# Fitting a minibinder to a NUDIX protein

A tryptophan sits in a loop of our target, a NUDIX domain-containing protein from Bacillales, offering a broad ring and a hydrogen-bond donor. An 82-residue minibinder starts out packed against it. Every structure here is predicted, and every binding outcome is computed from those structures, not measured.

The target: MSNYIQTLRNLIGNQTLLTVGCGAIIEDDKGRILLQQRTDHSEWGIPGGLLELGETFEETVKREVCEETGLTLEDLNLFGIYSGKNGFAEYENGDKVYSVQVIFFTKNSLGI

The starting binder: MKKFEYYSIDAKSPEDVIEALEKLSEELKEKGDDSTELVAIMVNIKEEDSEKKKSFLKRLFKRLIEKFGNFFGFFLFLISSN

Here is the predicted structure of the unmutated complex.
């Protein structure tokens, strides 16, 4: 399950994959929202990741956010679903995706 | 476990957020610290009205998509194996 996208890439190479991305706008108890960046990348965004086989959107968000930040999210509320040309990306290695983006809003104390 | 560094800013506009992100990115490149894998910034939105806050968030994420290509930044990076 965790290498589903890699399996597709092995089969189709750099052709465009249709994917579903799920993420969360996380607000703490002080009304602040979380944005993040990996230090080996320059892109800022919300935590999240790609839907895997058999997951609900919420399960994807909870899994990816926990893996990335250590946070356990609970009460997810749909913020919006986005599609169209803004979901297209080409990565440095030539891989291409066209992502439907399912975005939630939630509150978490963050403990910071 | 990933190592985090946390920063906080106050923002009155999406443009304030974008400016702070660019400034922080430049500072991180100059620092060259290999021990930190993930950087988080907490953005204090100076807006109390819930409808105006939603509008702020929608405008902010439109700007993030325009600047960085998607909502998710690094976590939509696909691992390719050829």
């Amino acid at each position: 399950m965790s290498n589903y996208i890699q399996t597709l890439r092995n089969l189709i190479g750099n052709q465009t994959l249709l994917t579903v991305g799920c993420g969360a706008i996380i607000e703490d108890d002080k009304g602040r929202i979380l944005l993040q960046q990996r230090t080996d990348h320059s892109e800022w965004g919300i935590p999240g990741g790609l839907l895997e086989l058999g997951e609900t959107f919420e399960e994807t968000v909870k899994r990816e956010v926990c893996e990335e930040t250590g946070l356990t999210l609970e009460d997810l509320n749909l913020f919006g679903i986005y599609s169209g040309k803004n979901g297209f990306a080409e990565y440095e290695n030539g891989d291409k995706v066209y992502s439907v983006q399912v975005i939630f809003f939630t509150k978490n104390s963050l403990g910071i | 476990m990933k190592k985090f560094e946390y920063y906080s800013i106050d923002a009155k506009s999406p443009e304030d957020v974008i400016e702070a992100l660019e400034k922080l990115s430049e500072e991180l490149k100059e620092k060259g610290d290999d021990s930190t894998e993930l950087v988080a910034i907490m953005v204090n939105i100076k807006e109390e009205d819930s409808e105006k806050k939603k509008s702020f968030l929608k405008r902010l994420f439109k700007r993030l998509i325009e600047k960085f290509g998607n909502f998710f930044g690094f976590f939509l990076f696909l691992i390719s194996s050829n």

Each design changes the binder that is the running best at that point.

## 1. Would Tyr6Arg, Lys53Glu, Phe61Tyr and Gly73Pro outcompete the running best?

Tyr6 touches target Ile112, Lys53 pairs with target Glu27, and Phe61 packs against target Ile25, Leu35 and Ile46. Gly73 makes little contact.

Plausibly not; the predictions are evenly matched. Glu53 now faces a like charge, but Tyr61 hydrogen-bonds to target Gln101, perhaps compensating.

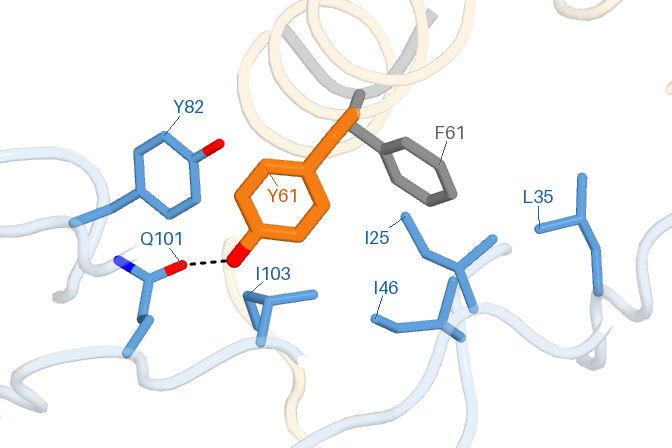
Phe61Tyr, old side chain gray and new orange, with target Ile46, Tyr82 and Gln101 in blue. In every panel, a dashed line is a polar contact in that particular model; a bond that most other predictions lack is treated as absent in the text.

## 2. What do Phe61Leu, Phe71Arg, Leu76Phe and Leu78Phe do to the complex's strength?

Phe61 and Phe71 both contact target Ile46, while Leu76 and Leu78 touch target Leu50 and Ile5.

Nothing notable, the prediction says. Neither new phenylalanine finds a steady partner. Arg71 leaves Ile46 for a salt bridge with target Glu43, which may offset the lost packing.

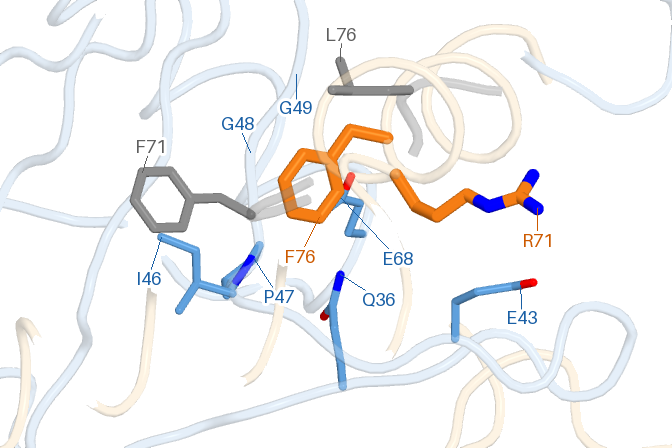
Phe71Arg and Leu76Phe near target Glu43 and Ile46, with the old binder overlaid on the new pose.

## 3. Would Phe4Gln, Lys53Ala, Leu64Glu and Ser80Glu leave binding unaffected?

Phe4 rests on target Glu68 and Thr69, Lys53 pairs with target Glu27, and Leu64 touches target Leu35. Ser80 grazes target Asp95.

No, predicted binding drops sharply, and no reliable arrangement emerges. Placing a charge against Leu35 could be costly, though any of the changes may contribute.

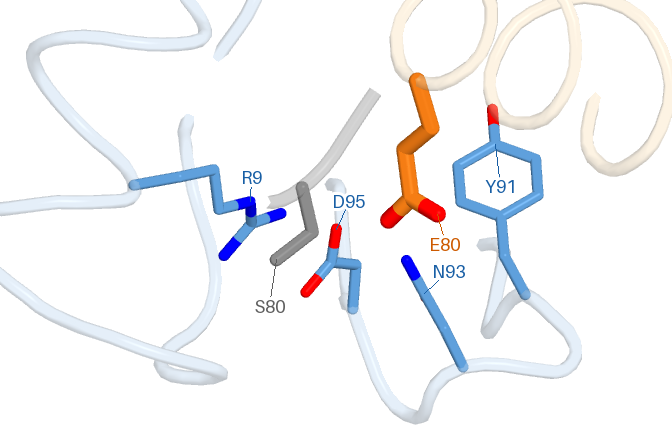
Ser80Glu near target Asn93 and Asp95, overlaid on the earlier pose.

## 4. Do Leu57Phe, Phe74His and Phe77Trp make a stronger binder or a weaker one?

Leu57 nestles against target Ile33, Phe79 and Phe105. Phe74 touches target His41, and Phe77 target Tyr91.

A weaker one, as modelled. Phe57 keeps its partners, His74 meets target Arg38 and Glu43, and Trp77 trades Tyr91 for target Arg38 and Thr39. These contacts offer no clear explanation.

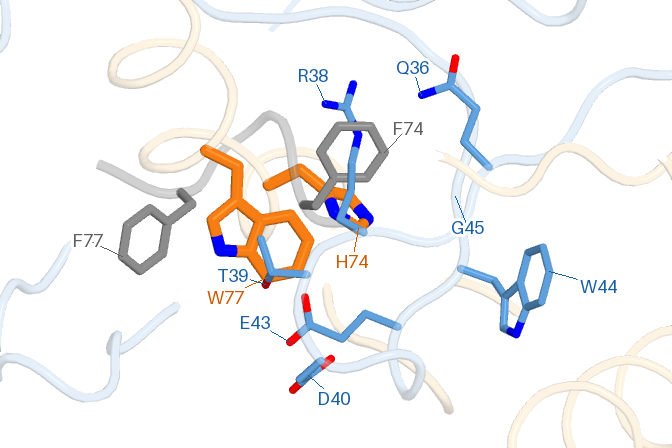
Phe74His and Phe77Trp beside target Arg38, Thr39 and Glu43.

## 5. Is binding increased, decreased or unchanged by Leu21Glu, Ile45Leu, Leu57Ala and Phe74Val?

Leu21 packs against target Leu35 and Trp44, Ile45 and Leu57 share target Ile33, and Phe74 touches target His41.

Greatly decreased in the prediction, which cannot place the binder with confidence. Charging position 21 and shrinking position 57 probably undermine hydrophobic packing.

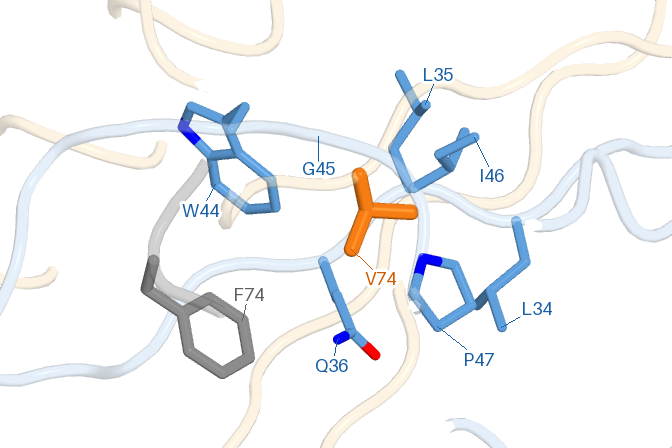
Phe74Val with target Trp44 and Ile46, overlaid on the earlier pose.

## 6. If I introduce Ser25Gln, Ile65Tyr, Phe71Ala and Ser81Ala, does binding go down?

Ser25 hydrogen-bonds to target Gln37 and Trp44, and Ile65 touches target Asn86. Phe71 packs against target Ile46, Tyr82 and Ile103, while Ser81 is peripheral.

Yes, it is predicted to drop. Tyr65 adds hydrogen bonds to the target backbone, but Gln25 loses Trp44. Ala71 finds no steady partner, so unlike arginine it may offer nothing to replace the ring.

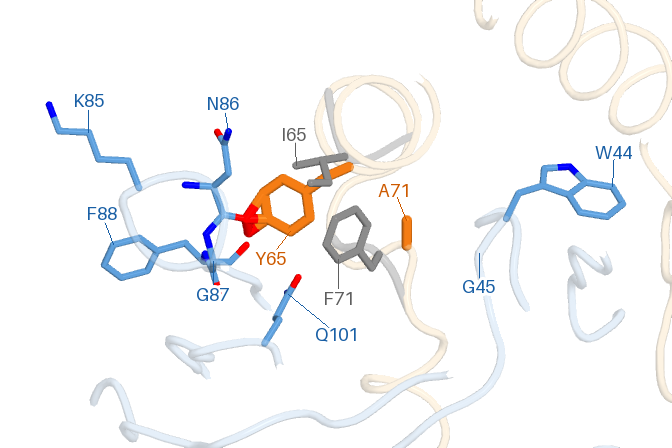
Phe71Ala and Ile65Tyr near target Asn86, Gly87 and Gln101.

## 7. Would Leu21Phe, Ile65Val, Phe77Ile and Ile79Asn outcompete the running best?

Leu21 contacts target Leu35 and Trp44, Ile65 target Asn86, and Phe77 target Tyr91. Ile79 only brushes the surface.

No, this design would plausibly lose, by the prediction. The pose shifts, Phe21 loses a backbone hydrogen bond to Trp44, and Ile77 leaves Tyr91. Keeping positions 21 and 77 hydrophobic does not seem enough to preserve the fit.

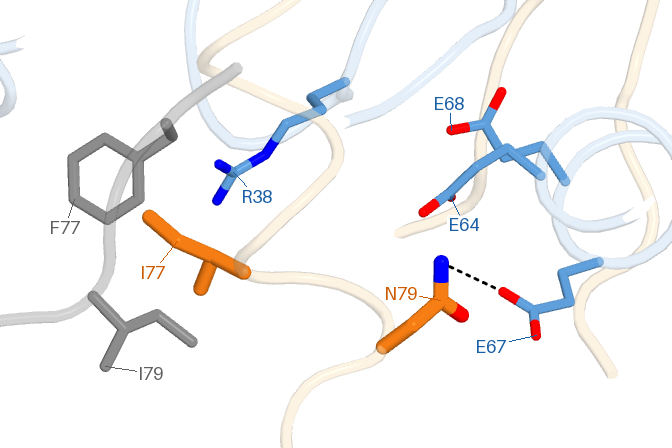
Phe77Ile and Ile79Asn near target Arg38 and Glu64, with the old binder overlaid on the new pose.

## 8. What do Leu21Arg, Val39Asp, Ile41Val and Leu76Met do to the complex's strength?

Leu21, Val39 and Ile41 all pack against target Trp44, the latter two from a strand paired with the target's. Leu76 touches target Leu50.

They weaken the modelled complex severely, leaving no dependable pose. The tryptophan's ring likely suits nonpolar neighbors better than the new charges.

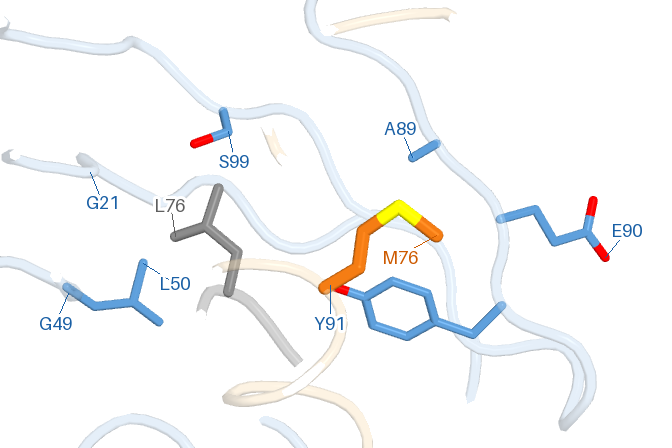
Leu76Met near target Leu50 and Tyr91.

## 9. Would Phe68Tyr leave binding unaffected?

Phe68, in the binder's second helix, lies against target Glu43 and Trp44.

No, predicted binding rises, making this the running best. Tyr68 keeps both partners, while binder Gly69 gains a backbone hydrogen bond with target Gly87. The hydroxyl may suit this partly polar edge, though it shows no hydrogen bond to the target itself.

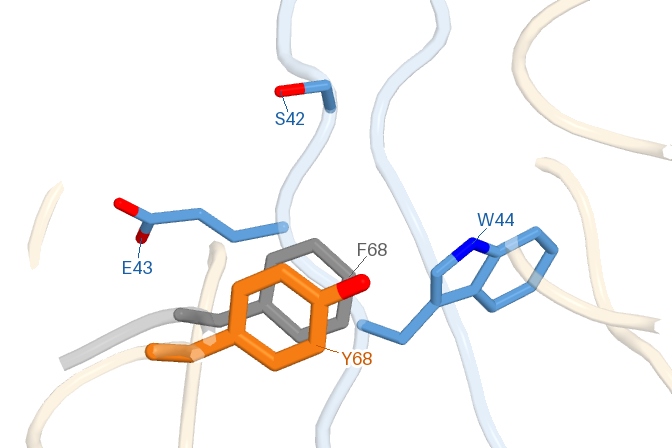
Phe68Tyr beside target Glu43 and Trp44.

## 10. Does Ser35Pro make a stronger binder or a weaker one?

Ser35 sits in a binder loop without a steady target partner.

A weaker one is predicted. Neighboring Thr36 and Glu37 lose their hydrogen bonds to target Thr39. Proline restricts the backbone and may bend the loop unfavorably.

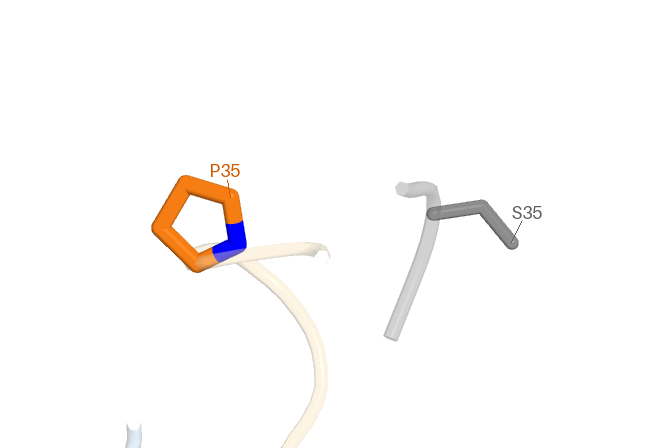
Ser35Pro, with the old binder overlaid on the new pose and no target residue close enough to draw.

## 11. Is binding increased, decreased or unchanged by Met42Leu, Lys53Arg and Phe72Val?

Met42 touches target Asp28, Arg32 and Leu34, and Lys53 pairs with target Glu27. Phe72 lies against target Gly21, Cys22, Gly23 and Ile46.

Increased, as computed, and all three carry forward. In a shifted pose, Leu42 reaches target Ile112, and Arg53 keeps the salt bridge while hydrogen-bonding to target Gly31's backbone. Compact Val72 may sit comfortably on the glycine-rich surface. The Thr39 bonds vanish here too, so their loss alone may not explain design 10.

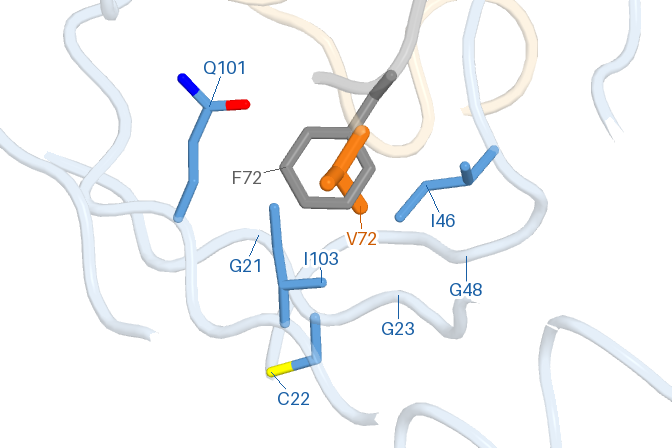
Phe72Val against target Gly21, Cys22, Gly23 and Ile46.

## 12. If I introduce Leu42Met, Tyr68Lys and Phe74Lys, does binding go down?

Leu42 contacts target Arg32, Leu34 and Ile112, and Tyr68 target Glu43 and Trp44. Phe74 skims target Arg38 and Tyr91.

Yes, the prediction falls steeply. Met42 still packs and Lys74 forms a salt bridge with target Glu67, but Lys68 and binder Phe71 both lose Trp44. Uncovering that ring is a plausible cause.

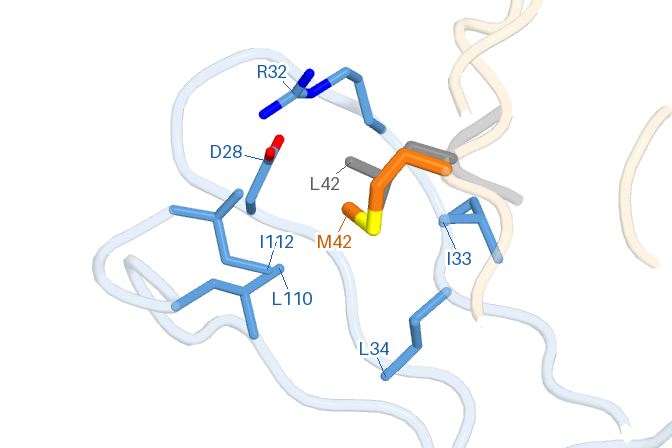
Leu42Met among target Asp28, Arg32 and Leu34.

## 13. Would Leu28Phe, Ser35Tyr, Leu64Phe and Phe77Met outcompete the running best?

Leu28 grazes target Gln37, and Ser35 has no steady partner. Leu64 touches target Leu35, and Phe77 target Leu50 and Tyr91.

No, it is expected to lose. Phe28 and Phe64 both reach target Trp44, but binder Phe61 loses target Ile25, Leu35 and Ile46. The extra bulk may crowd out existing packing.

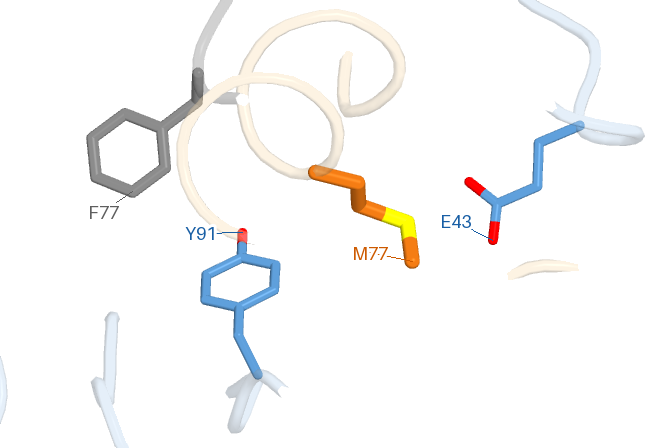
Phe77Met near target Glu43 and Tyr91, with the old binder overlaid on the new pose.

## 14. What do Leu38Arg, Lys54Tyr, Leu76Ser and Phe77Tyr do to the complex's strength?

Leu38 and Lys54 make little or no contact. Leu76 lies against target Glu64 and Glu68, and Phe77 against target Leu50 and Tyr91.

They strengthen the predicted complex, and all four are kept. Binder Arg38 forms a salt bridge with Glu68, Ser76 hydrogen-bonds to Glu64, and Tyr54 packs against target Phe79. Tyr77 keeps its packing and hydrogen-bonds to target Arg9 and Asp95. Giving charged target residues polar partners probably helps, though no change is tested alone.

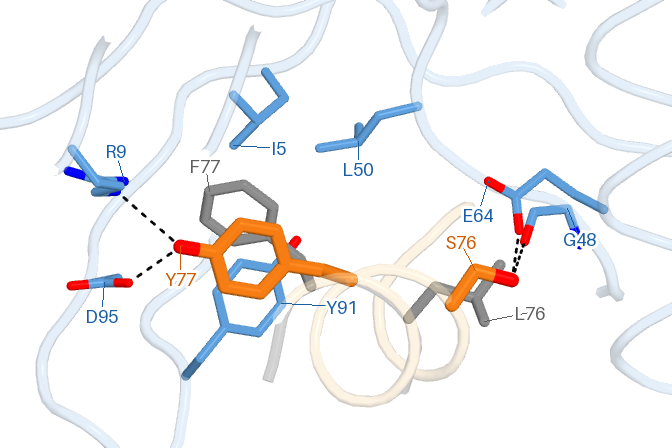
Phe77Tyr and Leu76Ser with target Arg9, Glu64, Tyr91 and Asp95.

## 15. Would Tyr6Gln, Arg38Ser and Ile45Pro leave binding unaffected?

Tyr6 packs against target Ile112, binder Arg38 pairs with target Glu68, and Ile45 touches target Ile33.

No, modelled binding drops. All three contacts fade, and the cost may be shared between the lost salt bridge and the lost packing.

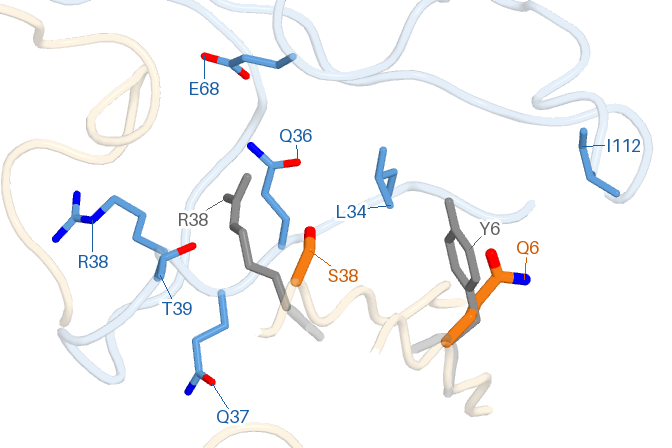
Arg38Ser and Tyr6Gln near target Gln37, Glu68 and Ile112.

## 16. Does Ile41Ala make a stronger binder or a weaker one?

Ile41 pairs its backbone with target Leu35 and touches target Trp44.

Neither; predicted binding is equivalent, and the running best stands. Ala41 keeps both interactions, suggesting that a large side chain is unnecessary here.

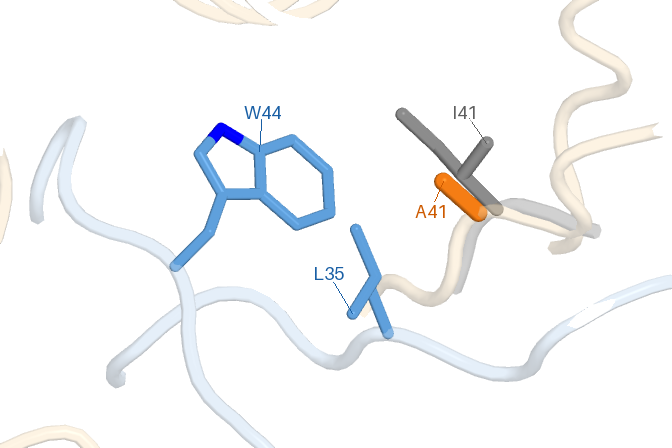
Ile41Ala beside target Leu35 and Trp44.

## What the target wants

Design 14 is the best overall, with a confidently modelled interface and far better predicted binding than the start. It carries Leu38Arg, Met42Leu, Lys53Arg, Lys54Tyr, Phe68Tyr, Phe72Val, Leu76Ser and Phe77Tyr.

Its sequence: MKKFEYYSIDAKSPEDVIEALEKLSEELKEKGDDSTERVAILVNIKEEDSEKRYSFLKRLFKRLIEKYGNFVGFFSYLISSN

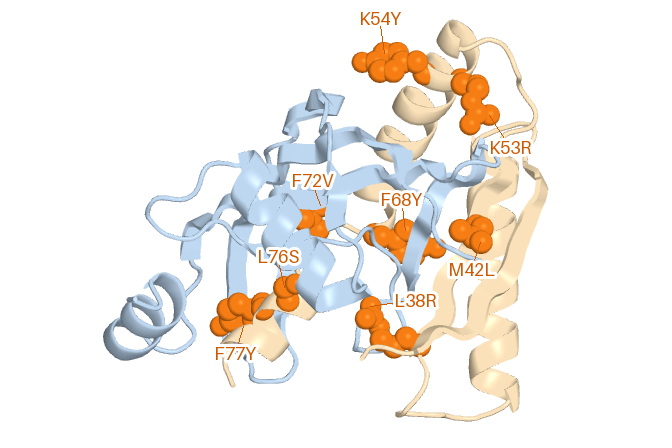
The final complex, target pale blue and binder pale orange, with changed side chains as orange spheres.

The predictions favor a binder strand whose positions 39, 41 and 43 pair with the backbone of target Gln37, Leu35 and Ile33. Around target Trp44 they favor nonpolar Leu21 and Val39 and aromatic Tyr68 and Phe71, while alanine suffices at 41. Binder Leu57, Phe61 and Leu64 cover the neighboring hydrophobic surface, and compact Val72 fits the glycine-rich patch.

At the charged edges, the favored partners are binder Arg38 and Arg53 for target Glu68 and Glu27, Ser76 for target Glu64, and Tyr77 for target Arg9 and Asp95, although each arrives with other changes.

The predictions disfavor proline at binder position 35. On the less direct evidence of combined changes, they also argue against charges at 21, 39, 64 or 68, alanine at 57 or 71, and added bulk at 28 and 64.